The target is a DUF2132 domain-containing protein from Pseudomonadota.

Target sequence (residues cited without a prefix): MQADEPTATPHTLLAMPDSSAPAQRPQQARNPLHGLTLEAIVTQLADFYGWDDLGQRIPVRCFTHEPSVGSSLKFLRKTPWAREKVESLYLFMLRDQKRQDF

Starting antibody Fv (heavy chain H: and light chain L:, each numbered sequentially): VH: EVQLVESGGGLVQPGGSLRLSCAASGFTFEDYKMNWVRQAPGKGLEWVGEIRQEALGGTTHYAESVKGRFTISRDDSKNSLYLQMNSLKTEDTAVYYCARNPFIGFSRSSDDYGMDPWGQGTTVTVSS VL: DIVMTQTPLSLSVTPGQPASISCKSSQSFDEDDAKMLFNWVLQKPGQSPQRLIYELSKRASGVPDRFSGSGSGTDFTLKISRVEAEDVGVYYCMQRVSGRTFGQGTKLEIK

Co-folded model of the target and the binder:
């Protein structure tokens, strides 16, 4: 099975359903990306990896051709499969940061 | 080395249930989306379903042919992937593979290639 | 859903000769989707499937450079510039732009 993933993103940080539920008990937030904007994710990935490395890891035009946070957000918001890869790489980055800090 | 080992296959009657397991080793299991793929005797590959990382919500998706009958789950503490198969039909007879989705996180490591292993498969036979 | 249609379904090749396998999708892929989501898988006799080509044209680890993948729109091709005995098996294309589908498979045999 190759790198092809479903495009469904029902539990993305930025696509989360309305939080209108009463605050009577804690929501079971098990997603460490909960509360992060897509902008924050892309900004941190670009700062940590740099655009060149990021574009080698996820070779989409918004990362490889005149990359910027703004153009990346525009693409990722309409491209669920790419956003899913970005979120997965961010999770990996957080774990990689912990290892490198030692 | 990255390994995936399926188990739990066997002979079952139509309408029965069976639970498959996939034991993962050699990588950080919780970082990866996982899949089940099957292959009926003499036939091609058919994707069964997937489960996303728990940290990203653990959502599942299924092929139409198994929706409502099969359930994928994972247990990070055991590095394990599961497939619960209910209401089995003769058409479900196949070798079942677990497979790891490639994940772009190994930028400068030789680990990037060859990091998409399939397990060896476990055989499910649905027959009366 | 997107249907992936492989041709031929069976291919018999003299060692040293080229081979070409076509995969045609029922819907067109834009360039970025094809680059990220189109793959080839090989299943050698008696073995589990293995990744051959990912991201449309990148070879997986250990895959010789005689294998190349290309394509756009609805038409995708796997080429083997010089078939060797170890290349026998069944080749599948796969996509995940919309839905998840494998092609039917192409069995490659040595004459």
């Amino acid at each position: 099975m190759q790198a092809d993933e479903p495009t469904a993103t029902p539990h993305t940080l930025l696509a989360m359903p309305d939080s209108s539920a009463p605050a009577q008990r804690p929501q079971q937030a098990r997603n460490p990306l909960h509360g992060l904007t897509l902008e924050a994710i892309v900004t941190q990935l670009a700062d940590f990896y740099g655009w060149d490395d990021l574009g080698q890891r996820i070779p989409v035009r918004c990362f490889t051709h005149e990359p910027s946070v703004g153009s990346s957000l525009k693409f990722l918001r309409k491209t669920p499969w790419a956003r899913e890869k970005v979120e997965s790489l961010y999770l990996f980055m957080l774990r990689d940061q912990k290892r490198q800090d030692f | 080395e990255v390994q995936l080992v399926e188990s739990g296959g066997g002979l079952v009657q139509p309408g029965g249930s069976l639970r498959l397991s996939c034991a993962a080793s050699g990588f950080t299991f919780e970082d990866y989306k996982m899949n089940w793929v099957r292959q009926a005797p003499g036939k091609g590959l058919e994707w069964v379903g997937e489960i996303r990382q728990e940290a990203l919500g653990g959502t599942t998706h299924y092929a139409e042919s198994v929706k409502g009958r099969f359930t994928i789950s994972r247990d990070d503490s055991k590095n394990s992937l599961y497939l619960q198969m209910n209401s089995l039909k003769t058409e479900d007879t196949a070798v079942y593979y677990c497979a790891r989705n490639p994940f772009i996180g190994f930028s400068r490591s030789s680990d990037d290639y060859g990091m998409d292993p399939w397990g060896q498969g476990t055989t499910v036979t649905v027959s009366s | 859903d997107i249907v992936m249609t492989q041709t031929p379904l069976s291919l018999s090749v003299t060692p040293g000769q080229p081979a070409s396998i076509s995969c045609k999708s029922s819907q067109s892929f834009d360039e970025d989707d094809a680059k990220m989501l189109f793959n080839w898988v090989l299943q050698k006799p008696g073995q589990s499937p293995q990744r051959l080509i990912y991201e449309l044209s990148k070879r997986a680890s250990g895959v010789p450079d005689r294998f190349s993948g290309s394509g756009s729109g609805t038409d995708f091709t796997l080429k083997i510039s010089r078939v060797e005995a170890e290349d026998v098996g069944v080749y599948y294309c796969m996509q995940r732009v919309s839905g998840r589908t494998f092609g039917q498979g192409t069995k490659l045999e040595i004459k």

All structures and outcomes described here are computed from a structural model and, though plausible, have not been checked by experiment.

Trial 1 combines H:K33T, H:N101H and L:N39R, and the variant underperforms the starting design in silico. In that design, which remains the reference, H:Lys33 of CDR-H1 forms a salt bridge with target Glu84, while neither asparagine has a steady partner on the target. The variant cannot be placed with confidence. Losing the charge pair is a plausible cost, but the three mutations are not separated.

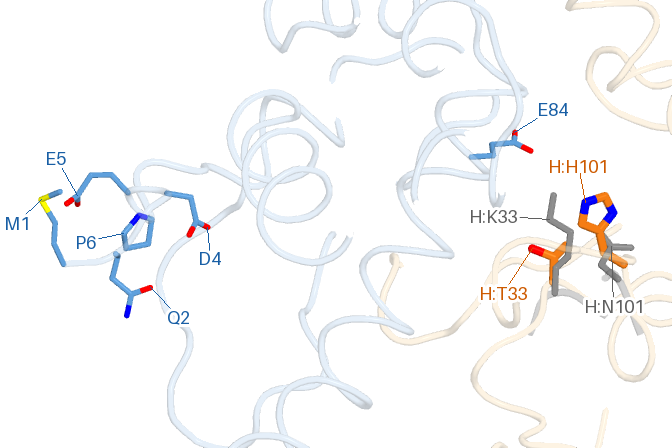
H:K33T and H:N101H with target Glu84 and N-terminal residues including Met1 and Gln2, showing old side chains in gray, new ones in orange and target residues in blue. Throughout, dashed lines are the polar contacts of just the one model drawn; a bond that most other predictions lack is treated as absent in the text.

Trial 2 makes H:I104V in CDR-H3, and predicted affinity is essentially unchanged. The isoleucine only grazes Leu89, whereas the valine, in a shifted pose, rests against Ile58 and Lys85. These new contacts bring no clear advantage, and the reference stays as it is.

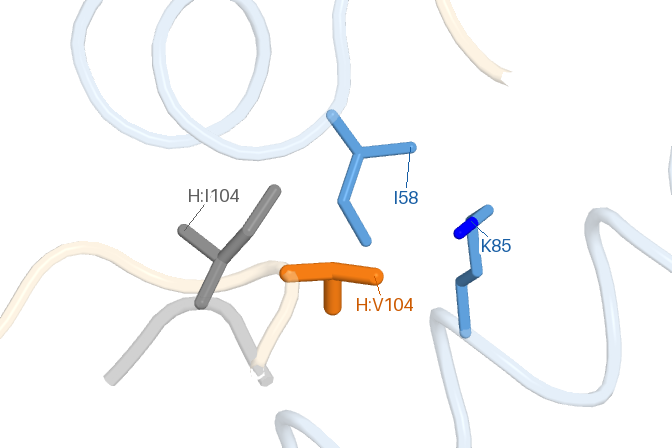
H:I104V with target Ile58 and Lys85, the old binder superimposed on the new pose.

In trial 3, H:I104V is joined by L:F29L and L:M36L in CDR-L1, and the modelled interaction gets stronger. L:Met36 lies against Pro59, Trp81 and Lys85; the leucine keeps the first two and exchanges Lys85 for Val60. H:Val104 now meets Ser88, and L:29 has no steady target contact in either form. As the pose shifts, L:Asp32 moves its salt bridge from Arg61 to Lys78, and L:Asp33 trades a hydrogen bond to Trp81 for one to the Arg61 backbone.

Branched leucine may suit the nonpolar patch of Pro59, Val60 and Trp81 better than flexible methionine. The neutral result for H:I104V alone points toward the light-chain mutations, but neither is isolated. All three enter the reference.

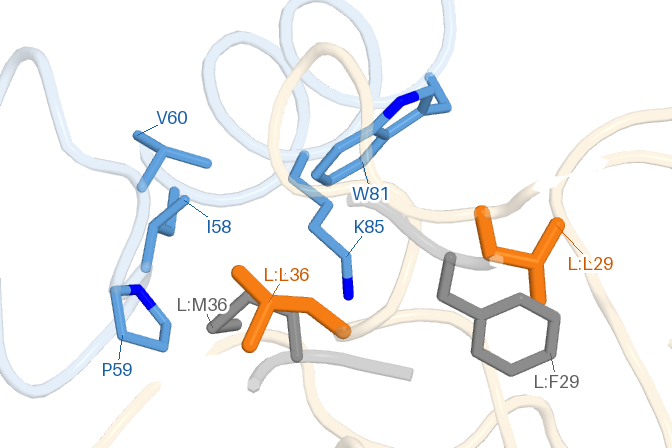
L:M36L and L:F29L with target Ile58, Pro59, Val60, Trp81 and Lys85.

Trial 4 tests H:K33R alone, and predicted affinity falls sharply. The lysine pairs with Glu84, but with arginine the model finds no reliable binding arrangement. Positive charge alone therefore seems insufficient, perhaps because the larger guanidinium group cannot fit where the lysine amine does. Lysine is retained.

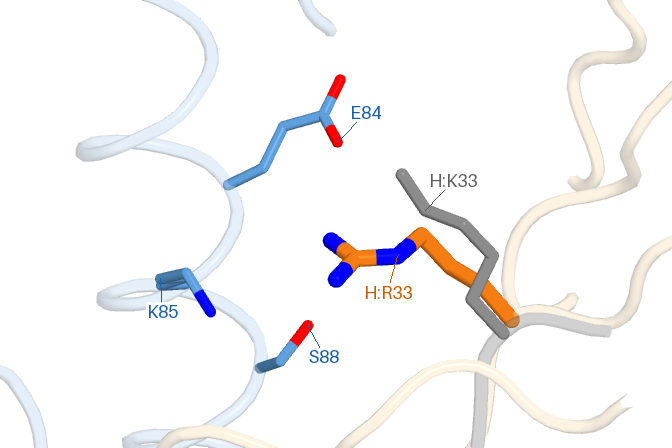
H:K33R with target Glu84, Lys85 and Ser88, the variant superimposed on the earlier design's pose.

Trial 5 brings together H:G57M, H:F106Y and L:L37F, a set strongly disfavored by the calculation. In the reference, H:Gly57 of CDR-H2 brushes Pro26 and Gln27, H:Phe106 of CDR-H3 sits against Arg57 and Phe92, and L:Leu37 of CDR-L1 contacts Trp81. Each replacement adds bulk, so crowding is possible, but the variant's placement is too uncertain to locate a fault. None is kept.

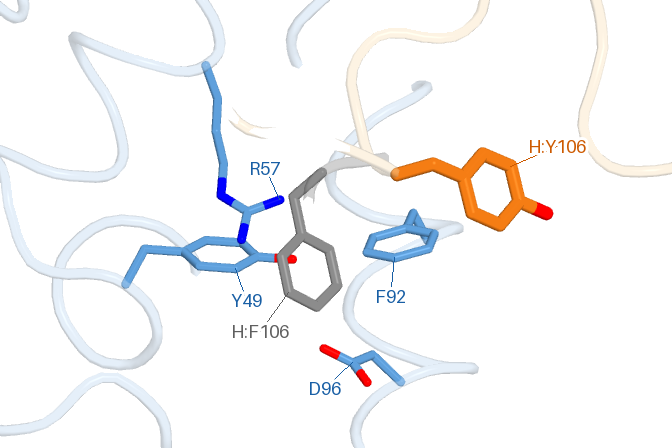
H:F106Y with target Tyr49, Arg57, Phe92 and Asp96.

Trial 6, L:L37Q, outperforms the reference in silico. Glutamine lies against Trp81 as leucine does, while the pose adjusts and H:Phe103 gains contact with Phe92. An unbranched side chain with a polar tip may sit more comfortably beside the indole ring, although the benefit could also come from the repositioning. The mutation is carried forward.

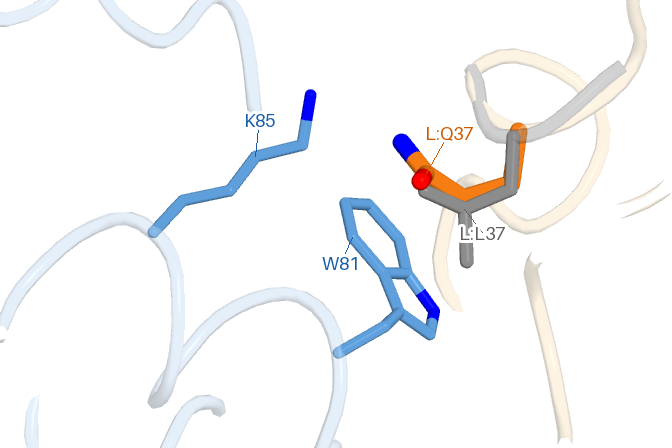
L:L37Q with target Trp81 and Lys85.

With H:L56Y, H:G57V and L:D33Q in trial 7, the modelled interaction gets weaker. H:Leu56 of CDR-H2 nestles against Leu33, Glu87 and Leu91; tyrosine adds a hydrogen bond to the Glu87 backbone but gives up Leu91. H:Val57 lacks the glycine's faint contact with Pro32. L:Gln33 preserves the hydrogen bond to the Arg61 backbone and touches Val60 in place of Trp81. In the altered pose, H:Phe103 gains Ser88 and Leu89, while L:Leu36 loses Val60. The lost nonpolar contacts may outweigh the additions, though no single mutation can be blamed, and the reference stands.

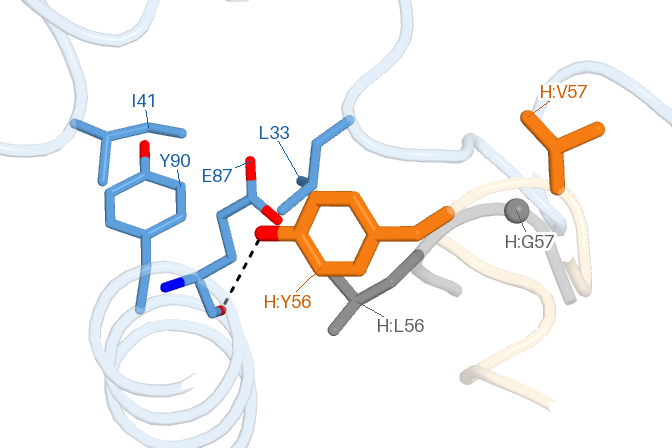
H:L56Y and H:G57V with target Leu33, Ile41, Glu87 and Tyr90, the old binder superimposed on the new pose.

Trial 8 introduces L:D33M, which is predicted to be very harmful. The aspartate hydrogen-bonds to the Arg61 backbone and fits against Arg61 and Trp81. Methionine merely skims Pro59, Arg61 and Trp81, and L:Leu36 again loses Val60. The position appears to need a good hydrogen-bond acceptor, consistent with the milder loss in the glutamine-containing variant of trial 7. Aspartate stays.

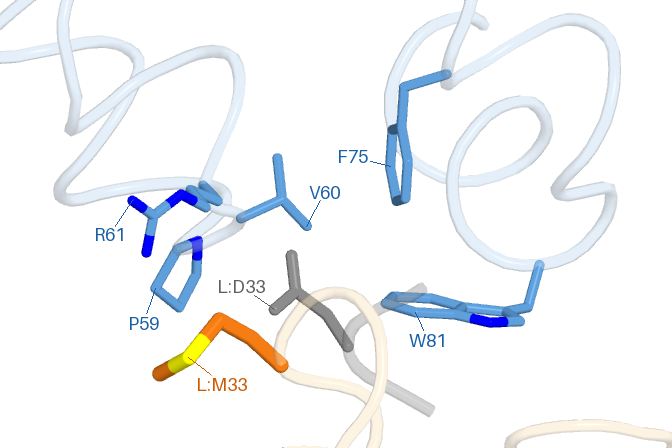
L:D33M with target Pro59, Val60, Arg61, Phe75 and Trp81.

Trial 9 combines H:R52S, L:D32I and L:D33V, and predicted affinity falls steeply. In the reference, H:Arg52 of CDR-H2 lies along Glu84 and forms a salt bridge with Glu87, L:Asp32 touches Phe75 and pairs with Lys78, and L:Asp33 bonds to the Arg61 backbone. The variant has no dependable pose and is set aside. Removing polar anchors from both chains at once probably explains the result, but their separate contributions are unknown.

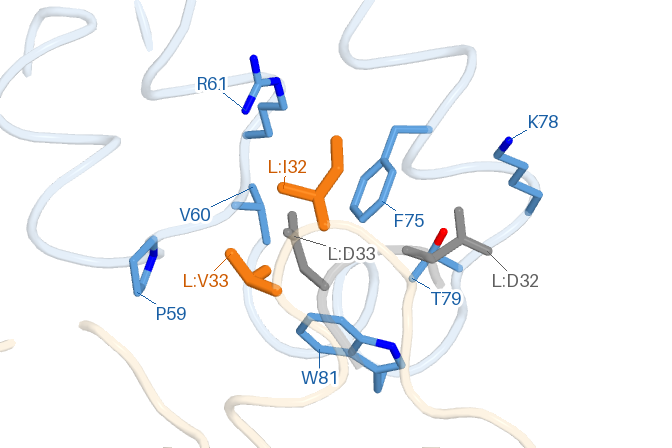
L:D33V and L:D32I with target residues including Arg61, Phe75, Lys78 and Trp81.

In trial 10, L:R96G in CDR-L3 is favored by the calculation. Both residues make only marginal contact with Trp81. The pose shifts and H:Phe106 loses a backbone hydrogen bond to Arg57, so the contacts do not explain the gain. Removing a large, charged side chain might let the neighboring loops settle differently. The glycine joins the reference.

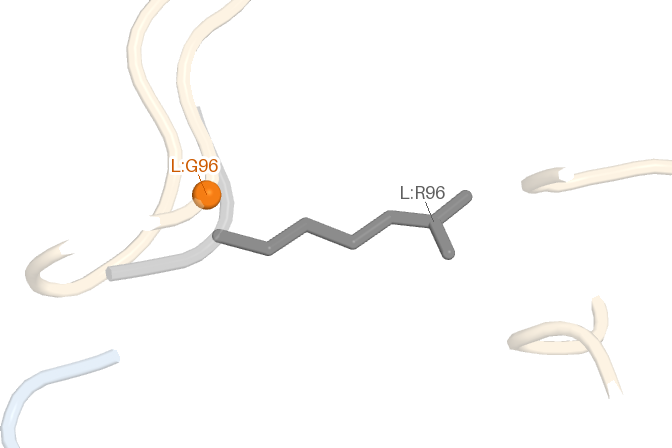
L:R96G, with no target residue close enough to be drawn.

Trial 11 makes L:K35Y in CDR-L1, and predicted affinity rises. Neither lysine nor tyrosine holds a steady contact with the target, although the pose changes. The effect is presumably indirect, possibly through the shape or charge of the loop that presents L:Asp32 and L:Asp33 to basic target residues. This variant becomes the reference.

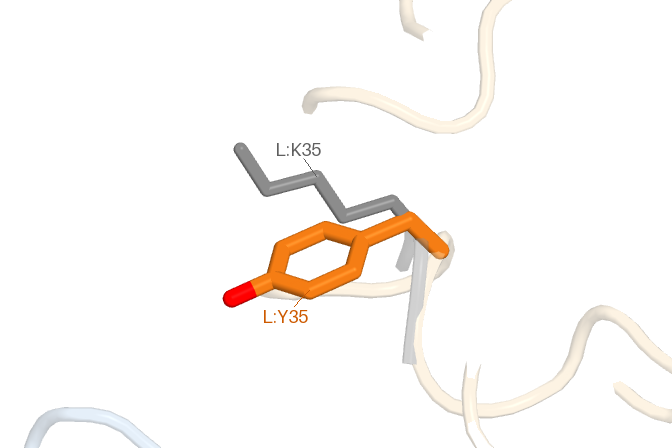
L:K35Y, with no target residue near enough to appear.

Trial 12 groups H:D31Y, L:K58N and L:V97I, which together are predicted to be harmless but of no clear benefit. In CDR-H1, the salt bridge from H:Asp31 to Arg95 gives way to a tyrosine resting against that arginine. With a shift in pose, L:58 in CDR-L2 loses its slight contact with Pro59, and L:97 in CDR-L3 goes from grazing Trp81 to fuller contact. Gains and losses may cancel, or each may be small. The reference is unchanged.

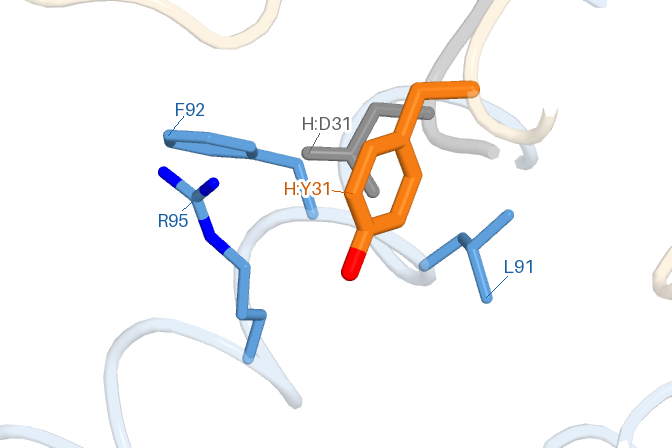
H:D31Y with target Leu91, Phe92 and Arg95.

Trial 13 applies H:V104I, H:D111A and L:L36A, and the modelled interaction gets much weaker. L:Leu36 spans Pro59, Val60 and Trp81, whereas alanine reaches only Trp81, and L:Asp33 picks up Val60. In CDR-H3, H:104 makes only glancing contacts in either form and H:111 makes no steady ones. Reduced coverage of the nonpolar patch is the most visible explanation, but an indirect effect of the heavy-chain mutations cannot be excluded. All three are dropped.

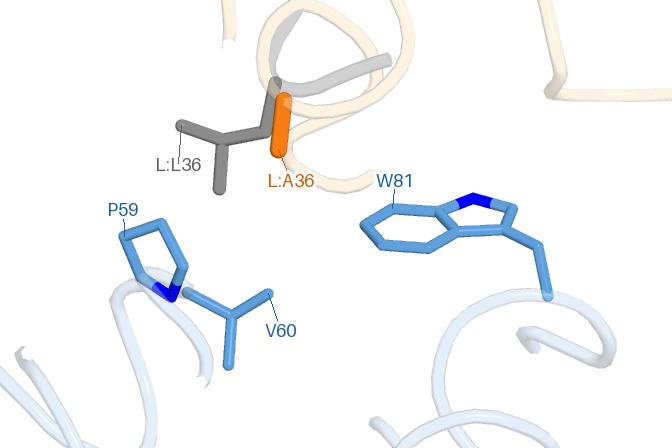
L:L36A with target Pro59, Val60 and Trp81.

Trial 14, H:E30Q in CDR-H1, performs about as well as the reference in silico. Glutamate just reaches Arg95, and glutamine lightly touches both Leu91 and Arg95. The charge at this peripheral position seems to matter little, and the mutation is not adopted.

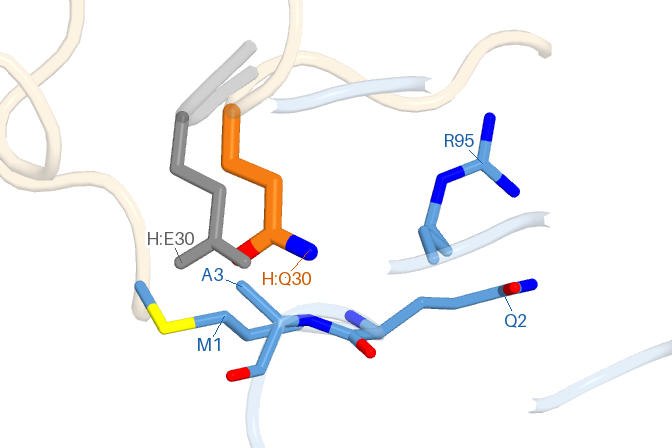
H:E30Q with target Met1, Gln2, Ala3 and Arg95.

For L:K58L in trial 15, the calculation shows no clear preference. Leucine loses the lysine's faint contact with Pro59. In the shifted pose, H:Val104 settles against Ser88 and Leu89, and H:Arg108 forms a backbone-to-backbone hydrogen bond with Gln56. As in trial 2, additional CDR-H3 contacts do not translate into a better design, so the lysine remains.

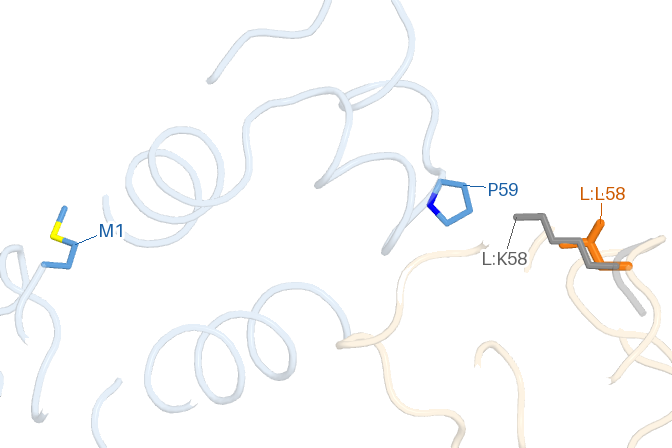
L:K58L with target Met1 and Pro59.

Trial 16 combines H:R52I, H:G105N and L:E55R, and the variant underperforms by a wide margin in silico. H:Arg52 lies along Glu84, hydrogen-bonds to its backbone and pairs with Glu87; isoleucine retains only a slight touch on Glu84. H:105 in CDR-H3 stays marginal, and L:55 in CDR-L2 contacts Pro59 with either charge. The pose moves, with L:Leu36 losing Pro59 and L:Asp33 gaining Phe75. Loss of the arginine's polar network is a likely contributor, in line with trial 9, although neither trial isolates it. The reference is kept.

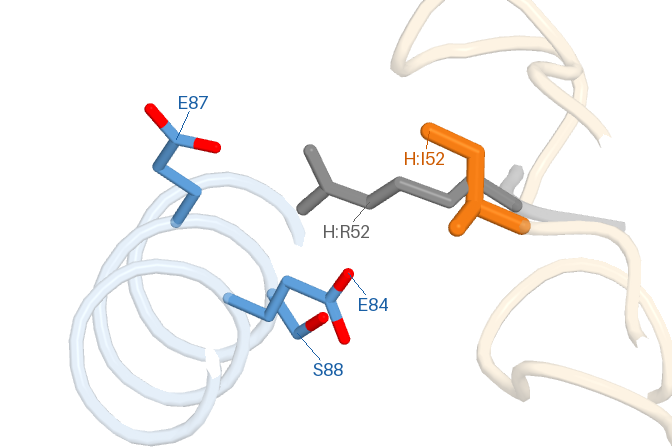
H:R52I with target Glu84, Glu87 and Ser88.

Trial 17 makes H:L56I, and predicted affinity holds roughly steady. Leucine contacts Leu33, Glu87, Ser88 and Leu91, while isoleucine keeps only Leu33. An aliphatic side chain of this size beside Leu33 may be sufficient, although the contacts alone would suggest a loss. Leucine is retained.

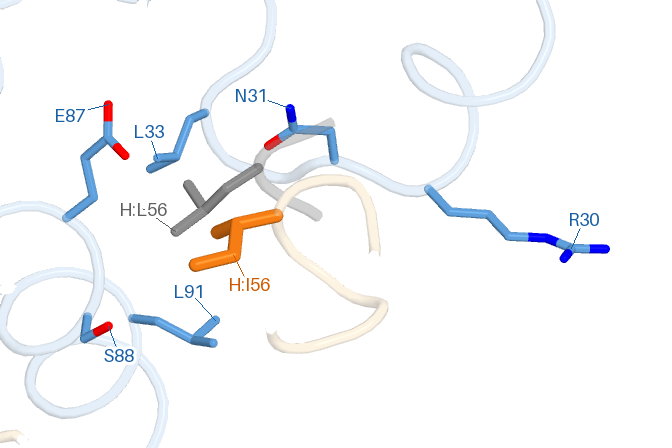
H:L56I with target Arg30, Asn31, Leu33, Glu87, Ser88 and Leu91.

The best design overall is the reference established in trial 11, which carries H:I104V, L:F29L, L:K35Y, L:M36L, L:L37Q and L:R96G. It far outperforms the starting design in silico, and its interface is predicted with confidence.

Final sequence: VH: EVQLVESGGGLVQPGGSLRLSCAASGFTFEDYKMNWVRQAPGKGLEWVGEIRQEALGGTTHYAESVKGRFTISRDDSKNSLYLQMNSLKTEDTAVYYCARNPFVGFSRSSDDYGMDPWGQGTTVTVSS VL: DIVMTQTPLSLSVTPGQPASISCKSSQSLDEDDAYLQFNWVLQKPGQSPQRLIYELSKRASGVPDRFSGSGSGTDFTLKISRVEAEDVGVYYCMQGVSGRTFGQGTKLEIK

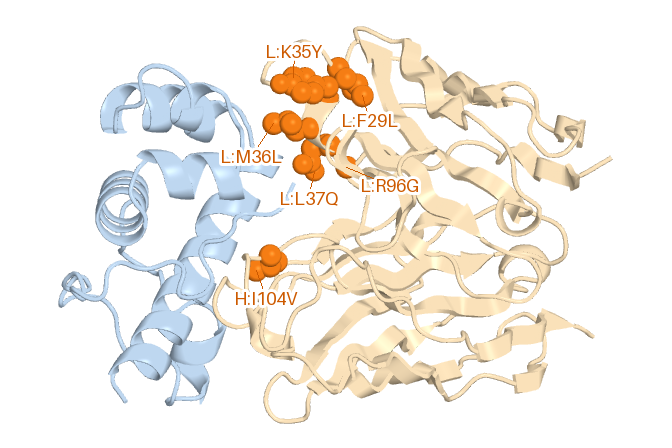
The whole final complex, with the target in pale blue, the binder in pale orange and the side chains that differ from the start as orange spheres.

Against this target, the predictions favor a heavy chain that complements the helical face running from Glu84 to Arg95. Lysine at H:33 pairs with Glu84, and arginine at H:52 engages both Glu87 and the Glu84 backbone. These positive charges may also offset H:Glu50, which lies close to the like-charged Glu84. H:Gln53 hydrogen-bonds to Ser88, H:Ala55 meets Leu91, and either leucine or isoleucine at H:56 covers Leu33. H:Asp31 pairs with Arg95, although a variant with tyrosine there fares about as well.

On the light chain, the predictions favor aspartates at L:32 and L:33, which in the final model form salt bridges with Lys78 and Arg61 respectively, the latter also bonding to the Arg61 backbone. The adjacent patch of Pro59, Val60 and Trp81 suits a substantial aliphatic residue such as L:Leu36, flanked by L:Gln37 on Trp81 and L:Glu55 on Pro59. Tyrosine at L:35 and glycine at L:96 are preferred despite little or no direct contact, while H:30, H:104 and L:58 tolerate the single substitutions tried.

The clearest changes to avoid are arginine at H:33 and methionine at L:33, each predicted to be very harmful on its own. On the less direct evidence of combined mutations, the calculation also disfavors removing H:Lys33 or H:Arg52, making L:Asp32 and L:Asp33 hydrophobic, shrinking L:Leu36 to alanine, and adding bulk at several interface positions at once.